Side-chain edits in a minibinder against a cyclophilin-like protein

The target is a cyclophilin TM1367-like domain-containing protein, and the sequence may cover only one domain of it.

Target sequence: MEKRIRIRSGSTAVNAVLCDSATAAAVWAALPVEASASTWGDEIYFPVPVVQPLDDSAAEVVQVGDIGYWPSGKAFCIFFGPTPVSRGEEIRPASAVNIIGRVLDDARILKSVRDGDEVTIEPVP

Starting binder sequence: GMSKKEFEKLFDELFEKLVKEGMSEDEMLESVLEYFAEKEVDPKMLMYAVYLFYKRIKKLKAAQ

Predicted structure:
């Protein structure tokens, strides 16, 4: 079954899909989530009530629209461009993240999300 | 919680120790993150640690 979610902040919303990994399943089971977003370059992230180690999907470089789980910060991460530690035009998380899904819409609209903005994640029926 | 000034002091002390131990760049970053995660600093401070780490690594490499 494809796990569809909607990520909202203010008037901005994107649809996404979670994969079948144990980390993604733990995130899915914790929905809905409401948190305060933080920005880090062209990334937004926020805490989720999930504790999972790095798995076989762990990546040190990601793509536009990737959704990651960062074990060090117990955070749901959405990437849409370079971060402060990126080399050139690469998209580099602070450290390796489990890839747990992808944004289906244009992830770059999330650039409008400000540090401290409320964000919600809800399952889509 | 830990002040930014206290955090930076602990970071500097840890970084210098890790350099002296001859660890790889990847091993050093993992050690920094593990150290501060165990102290339960908030995720923004963990991100700051990563920023400081790469800034110091870049400075270290430029001096060689």
């Amino acid at each position: 079954m494809e796990k569809r979610i909607r990520i909202r902040s203010g008037s901005t919303a994107v649809n996404a899909v979670l994969c079948d990994s144990a980390t993604a399943a733990a995130v899915w089971a914790a929905l809905p989530v409401e948190a305060s977003a933080s920005t880090w370059g062209d990334e937004i992230y926020f805490p989720v009530p999930v504790v999972q180690p790095l798995d076989d999907s762990a990546a040190e470089v990601v793509q536009v629209g990737d959704i990651g789980y960062w074990p060090s910060g117990k955070a749901f991460c959405i990437f849409f461009g370079p971060t402060p530690v990126s080399r050139g035009e690469e998209i580099r998380p602070a450290s390796a993240v489990n890839i747990i899904g992808r944004v289906l819409d244009d992830a770059r609209i999330l650039k409008s999300v400000r540090d401290g903005d409320e964000v919600t994640i809800e399952p889509v029926p | 919680g830990m002040s930014k000034k206290e955090f930076e002091k602990l970071f500097d002390e840890l970084f210098e120790k890790l350099v002296k131990e001859g660890m790889s760049e990847d091993e050093m970053l993992e050690s920094v993150l593990e150290y501060f995660a165990e102290k339960e600093v908030d995720p923004k401070m963990l991100m700051y640690a990563v920023y400081l780490f790469y800034k110091r690594i870049k400075k270290l490499k430029a001096a060689q």

All structures and effects described here are predicted by a model rather than measured, and real binding may differ.

The first candidate, K44Y/M47I/Y51K, seems to hurt predicted binding, so the starting design remains the reference, the best design so far. In the binder's third helix, K44 lies against target S38 and forms a salt bridge with D115, while binder M47 rests on target W40, Y45, W70 and A94. After the edits, the binder shifts on the surface. Its Y44 hydrogen-bonds to the backbone of target S36, and its I47 meets target Y45, F46 and P47. Binder Y51 only grazes target P84, whereas K51 pairs with target D115 and the T39 backbone. These gains apparently do not offset the lost packing, including that of binder L46 on target W70 and binder V50 on target A94.

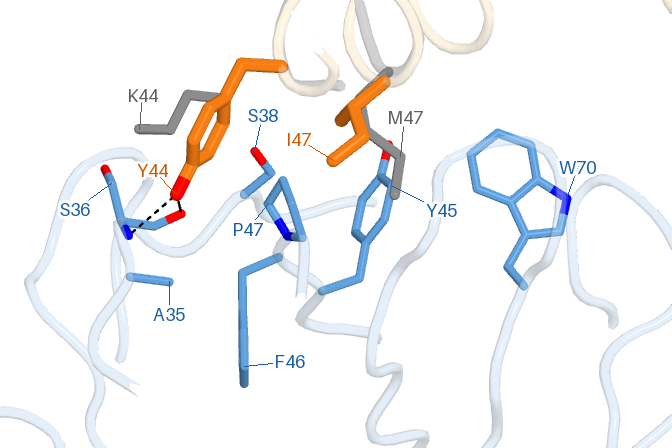
M47I and K44Y near target S36, Y45, F46 and P47, with the old binder overlaid on the new placement, old side chains in gray, new ones in orange and target residues in blue. Throughout, dashed lines are the polar contacts of just the one model drawn; the discussion ignores those that don't recur across predictions.

The P43D variant is predicted to bind far worse and is dropped. Binder P43, in the third helix, sits against target G73, but with aspartate there the model cannot place the binder reliably. A likely reason is the cost of removing water from a charged group beside the largely nonpolar target Y45 and P47.

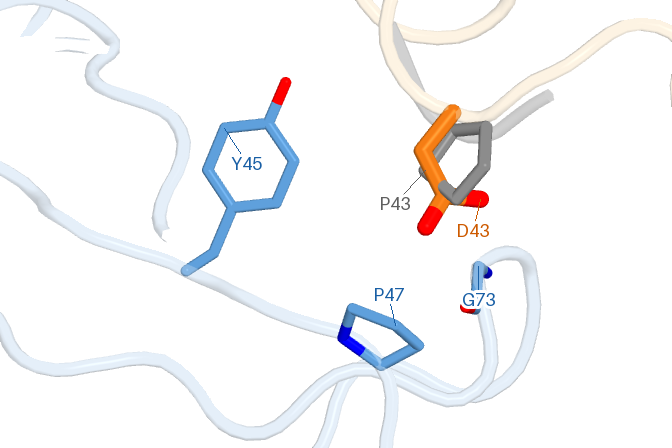
P43D with target Y45, P47 and G73.

With Y54L, predicted binding goes down and the reference is unchanged. Tyrosine and leucine at this third-helix position both touch target V85, so the contacts alone do not explain the loss. The broader aromatic ring may cover that loop residue better.

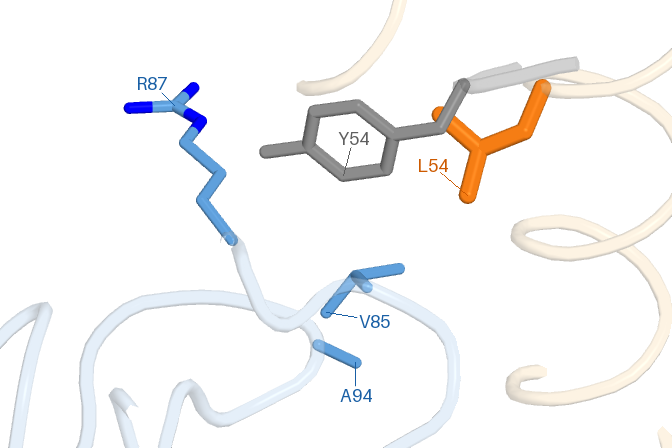
Y54L with target V85, R87 and A94.

L33M/L46V likely makes a looser binder than the reference and is set aside. Binder L33, in the second helix, lightly brushes target W70, S72 and S95, and binder L46, in the third, lies against target W70 and S72. The candidate has no dependable modelled position. Valine may be too short to replace the leucine, but its effect cannot be separated from that of L33M.

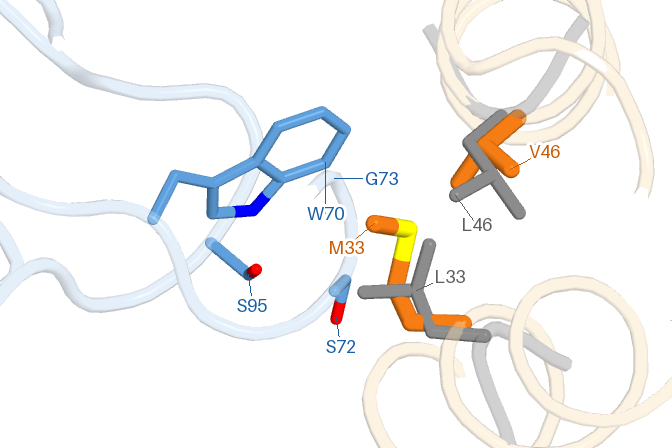
L33M and L46V with target W70, S72, G73 and S95.

For K44Y/M47Y, predicted binding is about steady, and the reference stays. Binder Y44 gives up the lysine's contacts with target S38 and D115 and only skims target Y45. Binder Y47 keeps the methionine's partners and adds a hydrogen bond to target E43, while binder L33 settles onto target W70. A gain at position 47 may cancel a loss at 44, although neither edit is tested alone.

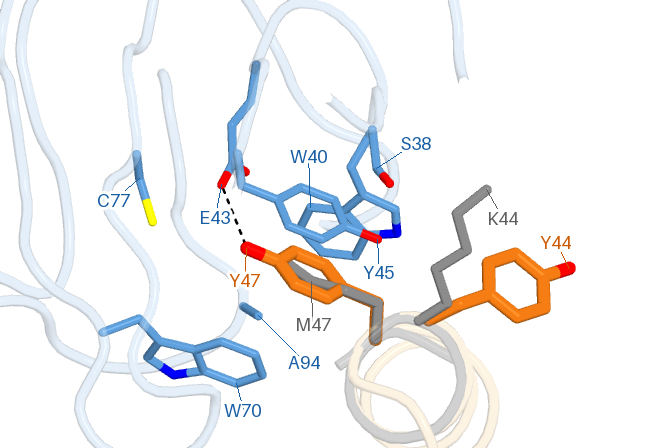
M47Y and K44Y with target S38, W40, E43, Y45, W70 and A94.

L46S/V50I seems to hurt predicted binding severely and is discarded. In the reference, binder L46 covers target W70 and S72, and binder V50, one helical turn along, meets target A94. The edited complex is too uncertain for contacts to be assigned. Serine removes nonpolar surface next to the tryptophan and isoleucine adds bulk next to the alanine, so either could contribute.

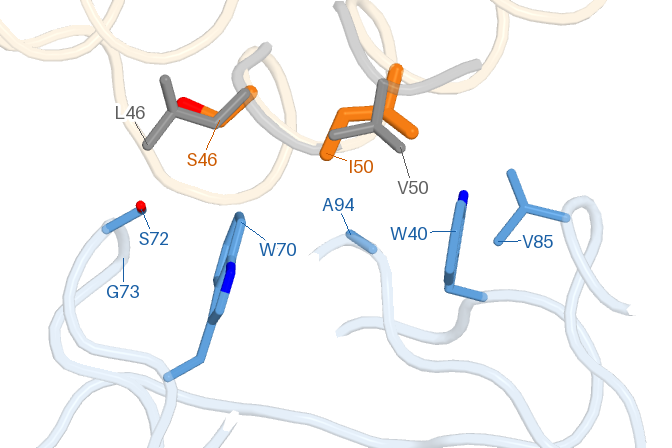
V50I and L46S with target W40, W70, S72 and A94.

The L46E variant is expected to bind worse and is dropped. The leucine's contact with target W70 and S72 gives way to a complex with no well-defined arrangement. This single edit isolates binder position 46 and suggests that a carboxylate is a poor substitute for a hydrocarbon against the tryptophan ring. The losses in the valine- and serine-containing candidates are also consistent with a preference for leucine.

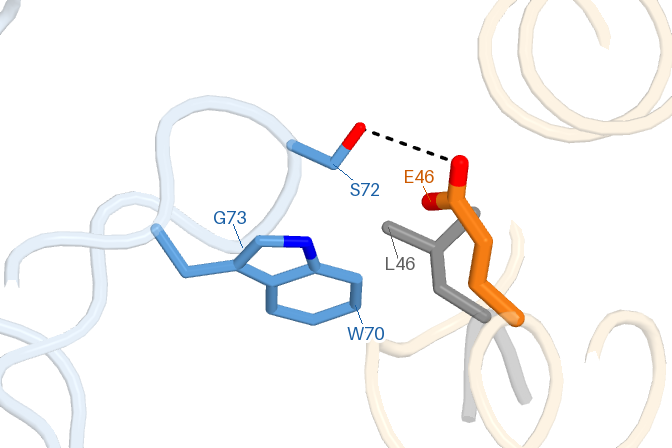
L46E with target W70, S72 and G73.

With Y54E, computed binding goes down, and the tyrosine is retained. Binder Y54 rests on target V85, whereas the glutamate variant cannot be positioned with confidence. Target R87 is nearby, but any attraction to it is apparently insufficient. Since leucine also fares worse, the position seems to favor something about tyrosine beyond hydrophobicity, perhaps its size or flat shape.

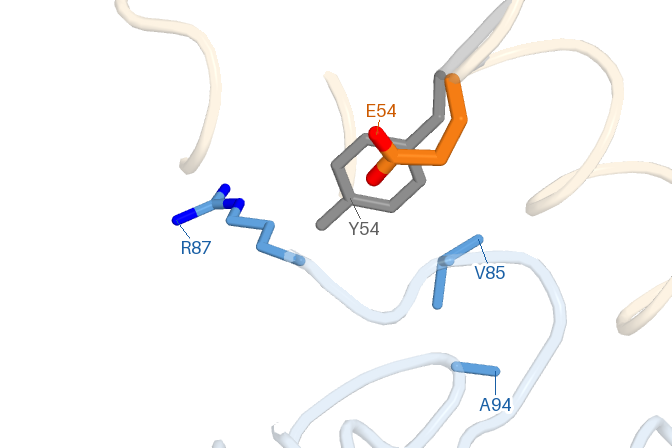
Y54E with target V85, R87 and A94, with the variant overlaid on the earlier design's placement.

V50F likely makes a much looser binder than the reference and is rejected. Binder V50 fits against target A94, and with phenylalanine the model finds no convincing way to seat the binder. The space near target W40, V85 and A94 is probably too tight for a rigid ring.

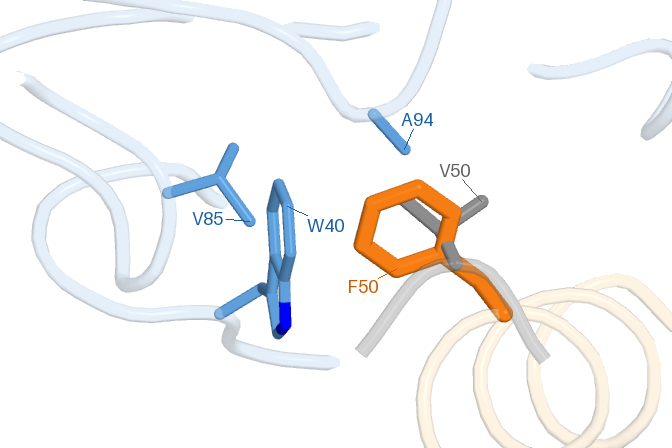
V50F with target W40, V85 and A94.

For P43L, predicted binding to the target is higher, and this candidate becomes the reference. Where proline contacts only target G73, leucine also reaches target Y45, F46, P47, W70 and A75. Binder L33 and V50 gain contact with target W70 as well. Leucine appears to fill a nonpolar recess that proline leaves mostly empty, which would also explain the poor result with aspartate.

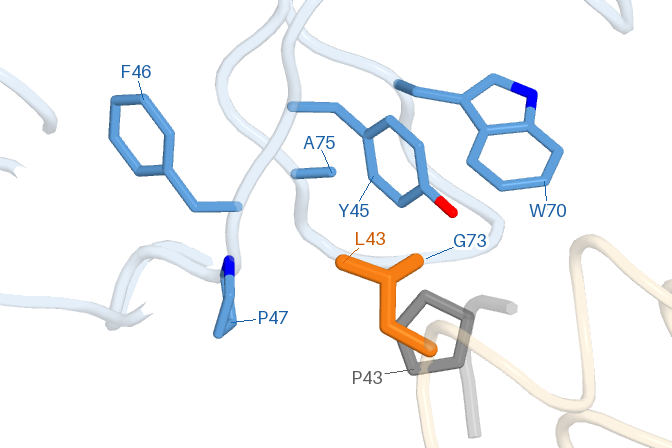
P43L with target Y45, F46, P47, W70, G73 and A75.

E16D/A37V seems to help predicted binding, and both edits join P43L in the reference. In the binder's second helix, A37 scarcely reaches target S72, while the larger valine sits against it. Position 16, in the first helix, makes no lasting target contact with either acidic side chain. The added packing is the more plausible cause, but the pair is tested only together.

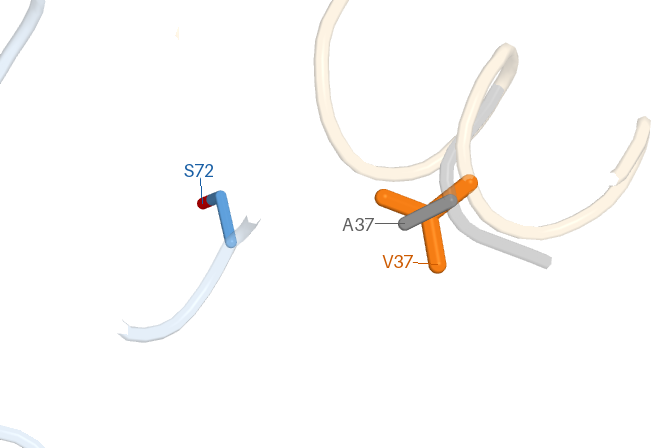
A37V with target S72.

The F7L/Y48D variant shows no clear gain or loss in predicted binding and is not carried forward. Binder position 7 is in the first helix and position 48 in the third, and neither engages the target consistently before or after. Position 48 presumably points away from the interface, which would explain why a charge is tolerated right next to binder M47.

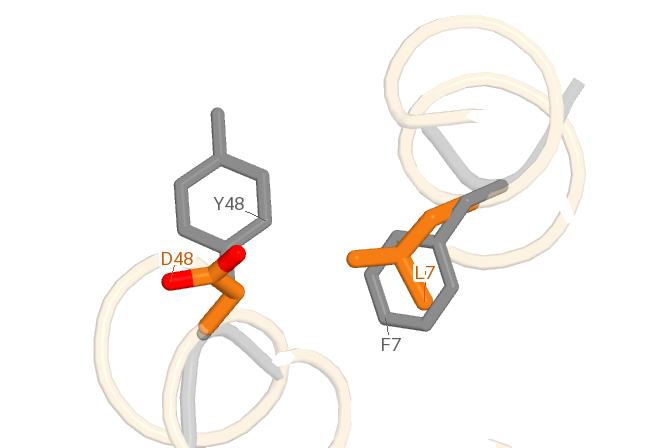
F7L and Y48D, with no target residue close enough to be drawn.

With D26K/E40G/M47V, predicted binding goes up, and all three edits enter the reference. In the second helix, binder D26 places a negative charge near target E60, and lysine turns that unfavorable pairing into a salt bridge. Binder V47 keeps the methionine's contacts with target W40, Y45 and W70 but no longer reaches A94. Binder loop position 40 has no persistent target contact in either form. Elsewhere, binder K44 gains packing against target S38 relative to the preceding reference, and binder V50 loses a contact with target W40. The charge reversal is a reasonable explanation, though no candidate isolates it.

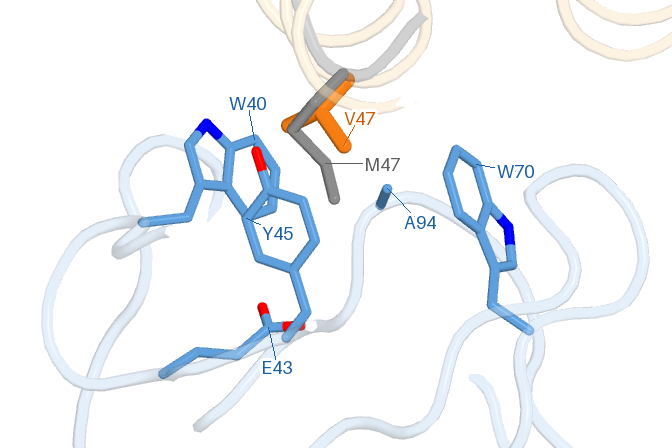
M47V with target W40, E43, Y45, W70 and A94.

E38A/K61R likely makes a far looser binder than the reference and is discarded. Binder E38, in the second helix, has no regular partner on the target, and binder K61, late in the third, lies near the similarly charged target R87. The candidate's modelled placement is unreliable, and these contacts do not account for so large a loss.

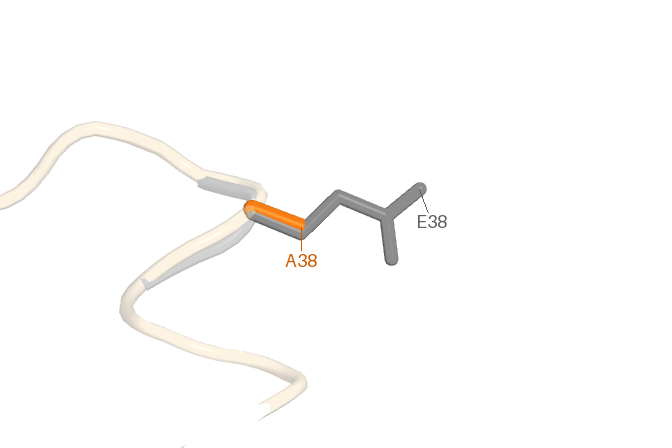
E38A, with the variant overlaid on the earlier design's placement and no target residue close enough to be drawn.

For L33H/K44V, predicted binding is much lower, and the reference stands. Binder L33 lies against target W70, but the more polar histidine makes only glancing contact with target W70, S72 and S95. Binder V44 cannot form the lysine's salt bridge with target D115 and just brushes S38 and Y45. Binder L46 also loses target S72, and binder V50 loses target W70. Weakening a nonpolar contact and a charge pair together seems to loosen the neighboring packing, with each edit's share unknown.

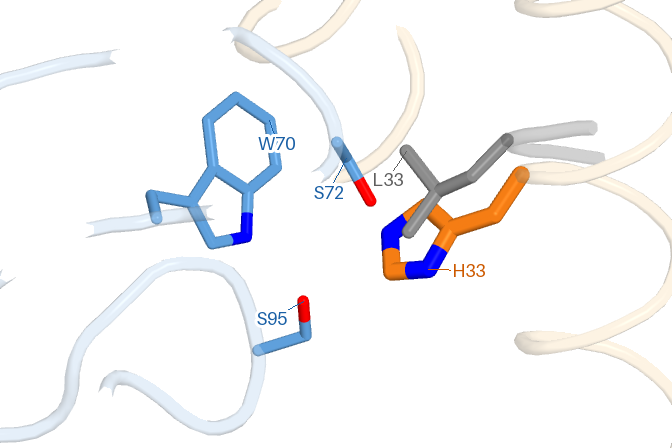
L33H with target W70, S72 and S95.

E30N/K58D/K61R seems to matter little for predicted binding and is not adopted. Binder position 30, in the second helix, has no stable target contact either way. In the third helix, D58 forms a salt bridge with target R87 where K58 had no partner, and binder R61 no longer sits near that arginine as K61 does. The better charge pairing brings no evident benefit, possibly because water screens it at the rim. K61R is tolerated here, which points toward E38A in the earlier loss, although the accompanying edits could mask a penalty.

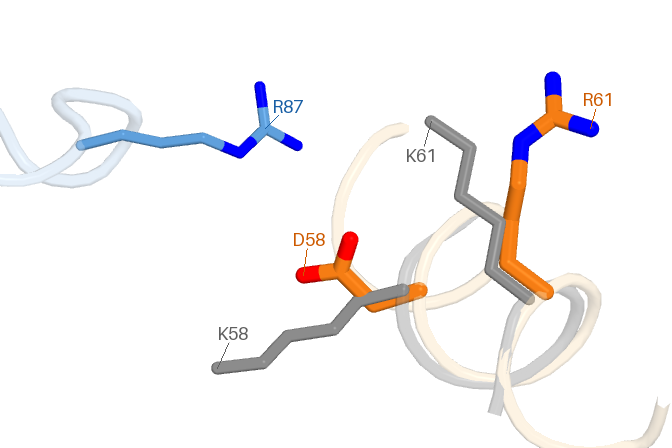
K61R and K58D with target R87.

The best design overall is the reference established by D26K/E40G/M47V. It carries E16D/D26K/A37V/E40G/P43L/M47V relative to the start, is predicted to bind far better, and has a confidently modelled interface.

Final binder sequence: GMSKKEFEKLFDELFDKLVKEGMSEKEMLESVLEYFVEKGVDLKMLVYAVYLFYKRIKKLKAAQ

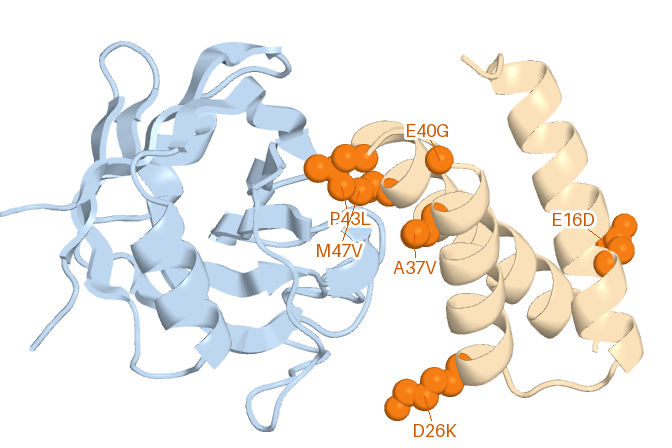
The whole final complex, with the target in pale blue, the binder in pale orange and side chains that differ from the start as orange spheres.

The predictions favor a binder whose third helix lays nonpolar side chains across target W40, Y45 and W70. Single edits give the clearest support for leucine at binder position 43 in the recess by target Y45 and P47, leucine at 46 against target W70, a compact valine at 50 by target A94, and tyrosine at 54 over target V85. Binder position 47 covers the aromatic patch as valine and appears more tolerant of size, while binder Y51 rests on target P84. Combined edits give less direct support for binder L33 against target W70, binder V37 near target S72, and lysines at binder positions 26 and 44 opposite target E60 and D115.

The predictions disfavor acidic side chains at binder positions 43, 46 and 54, leucine at 54 and a bulky ring at 50. They also disfavor shortening binder L46 or giving up L33 and K44 together, though that evidence comes from combined edits. An added salt bridge to target R87 shows no clear predicted advantage, so well-fitted nonpolar packing around target W70 takes priority.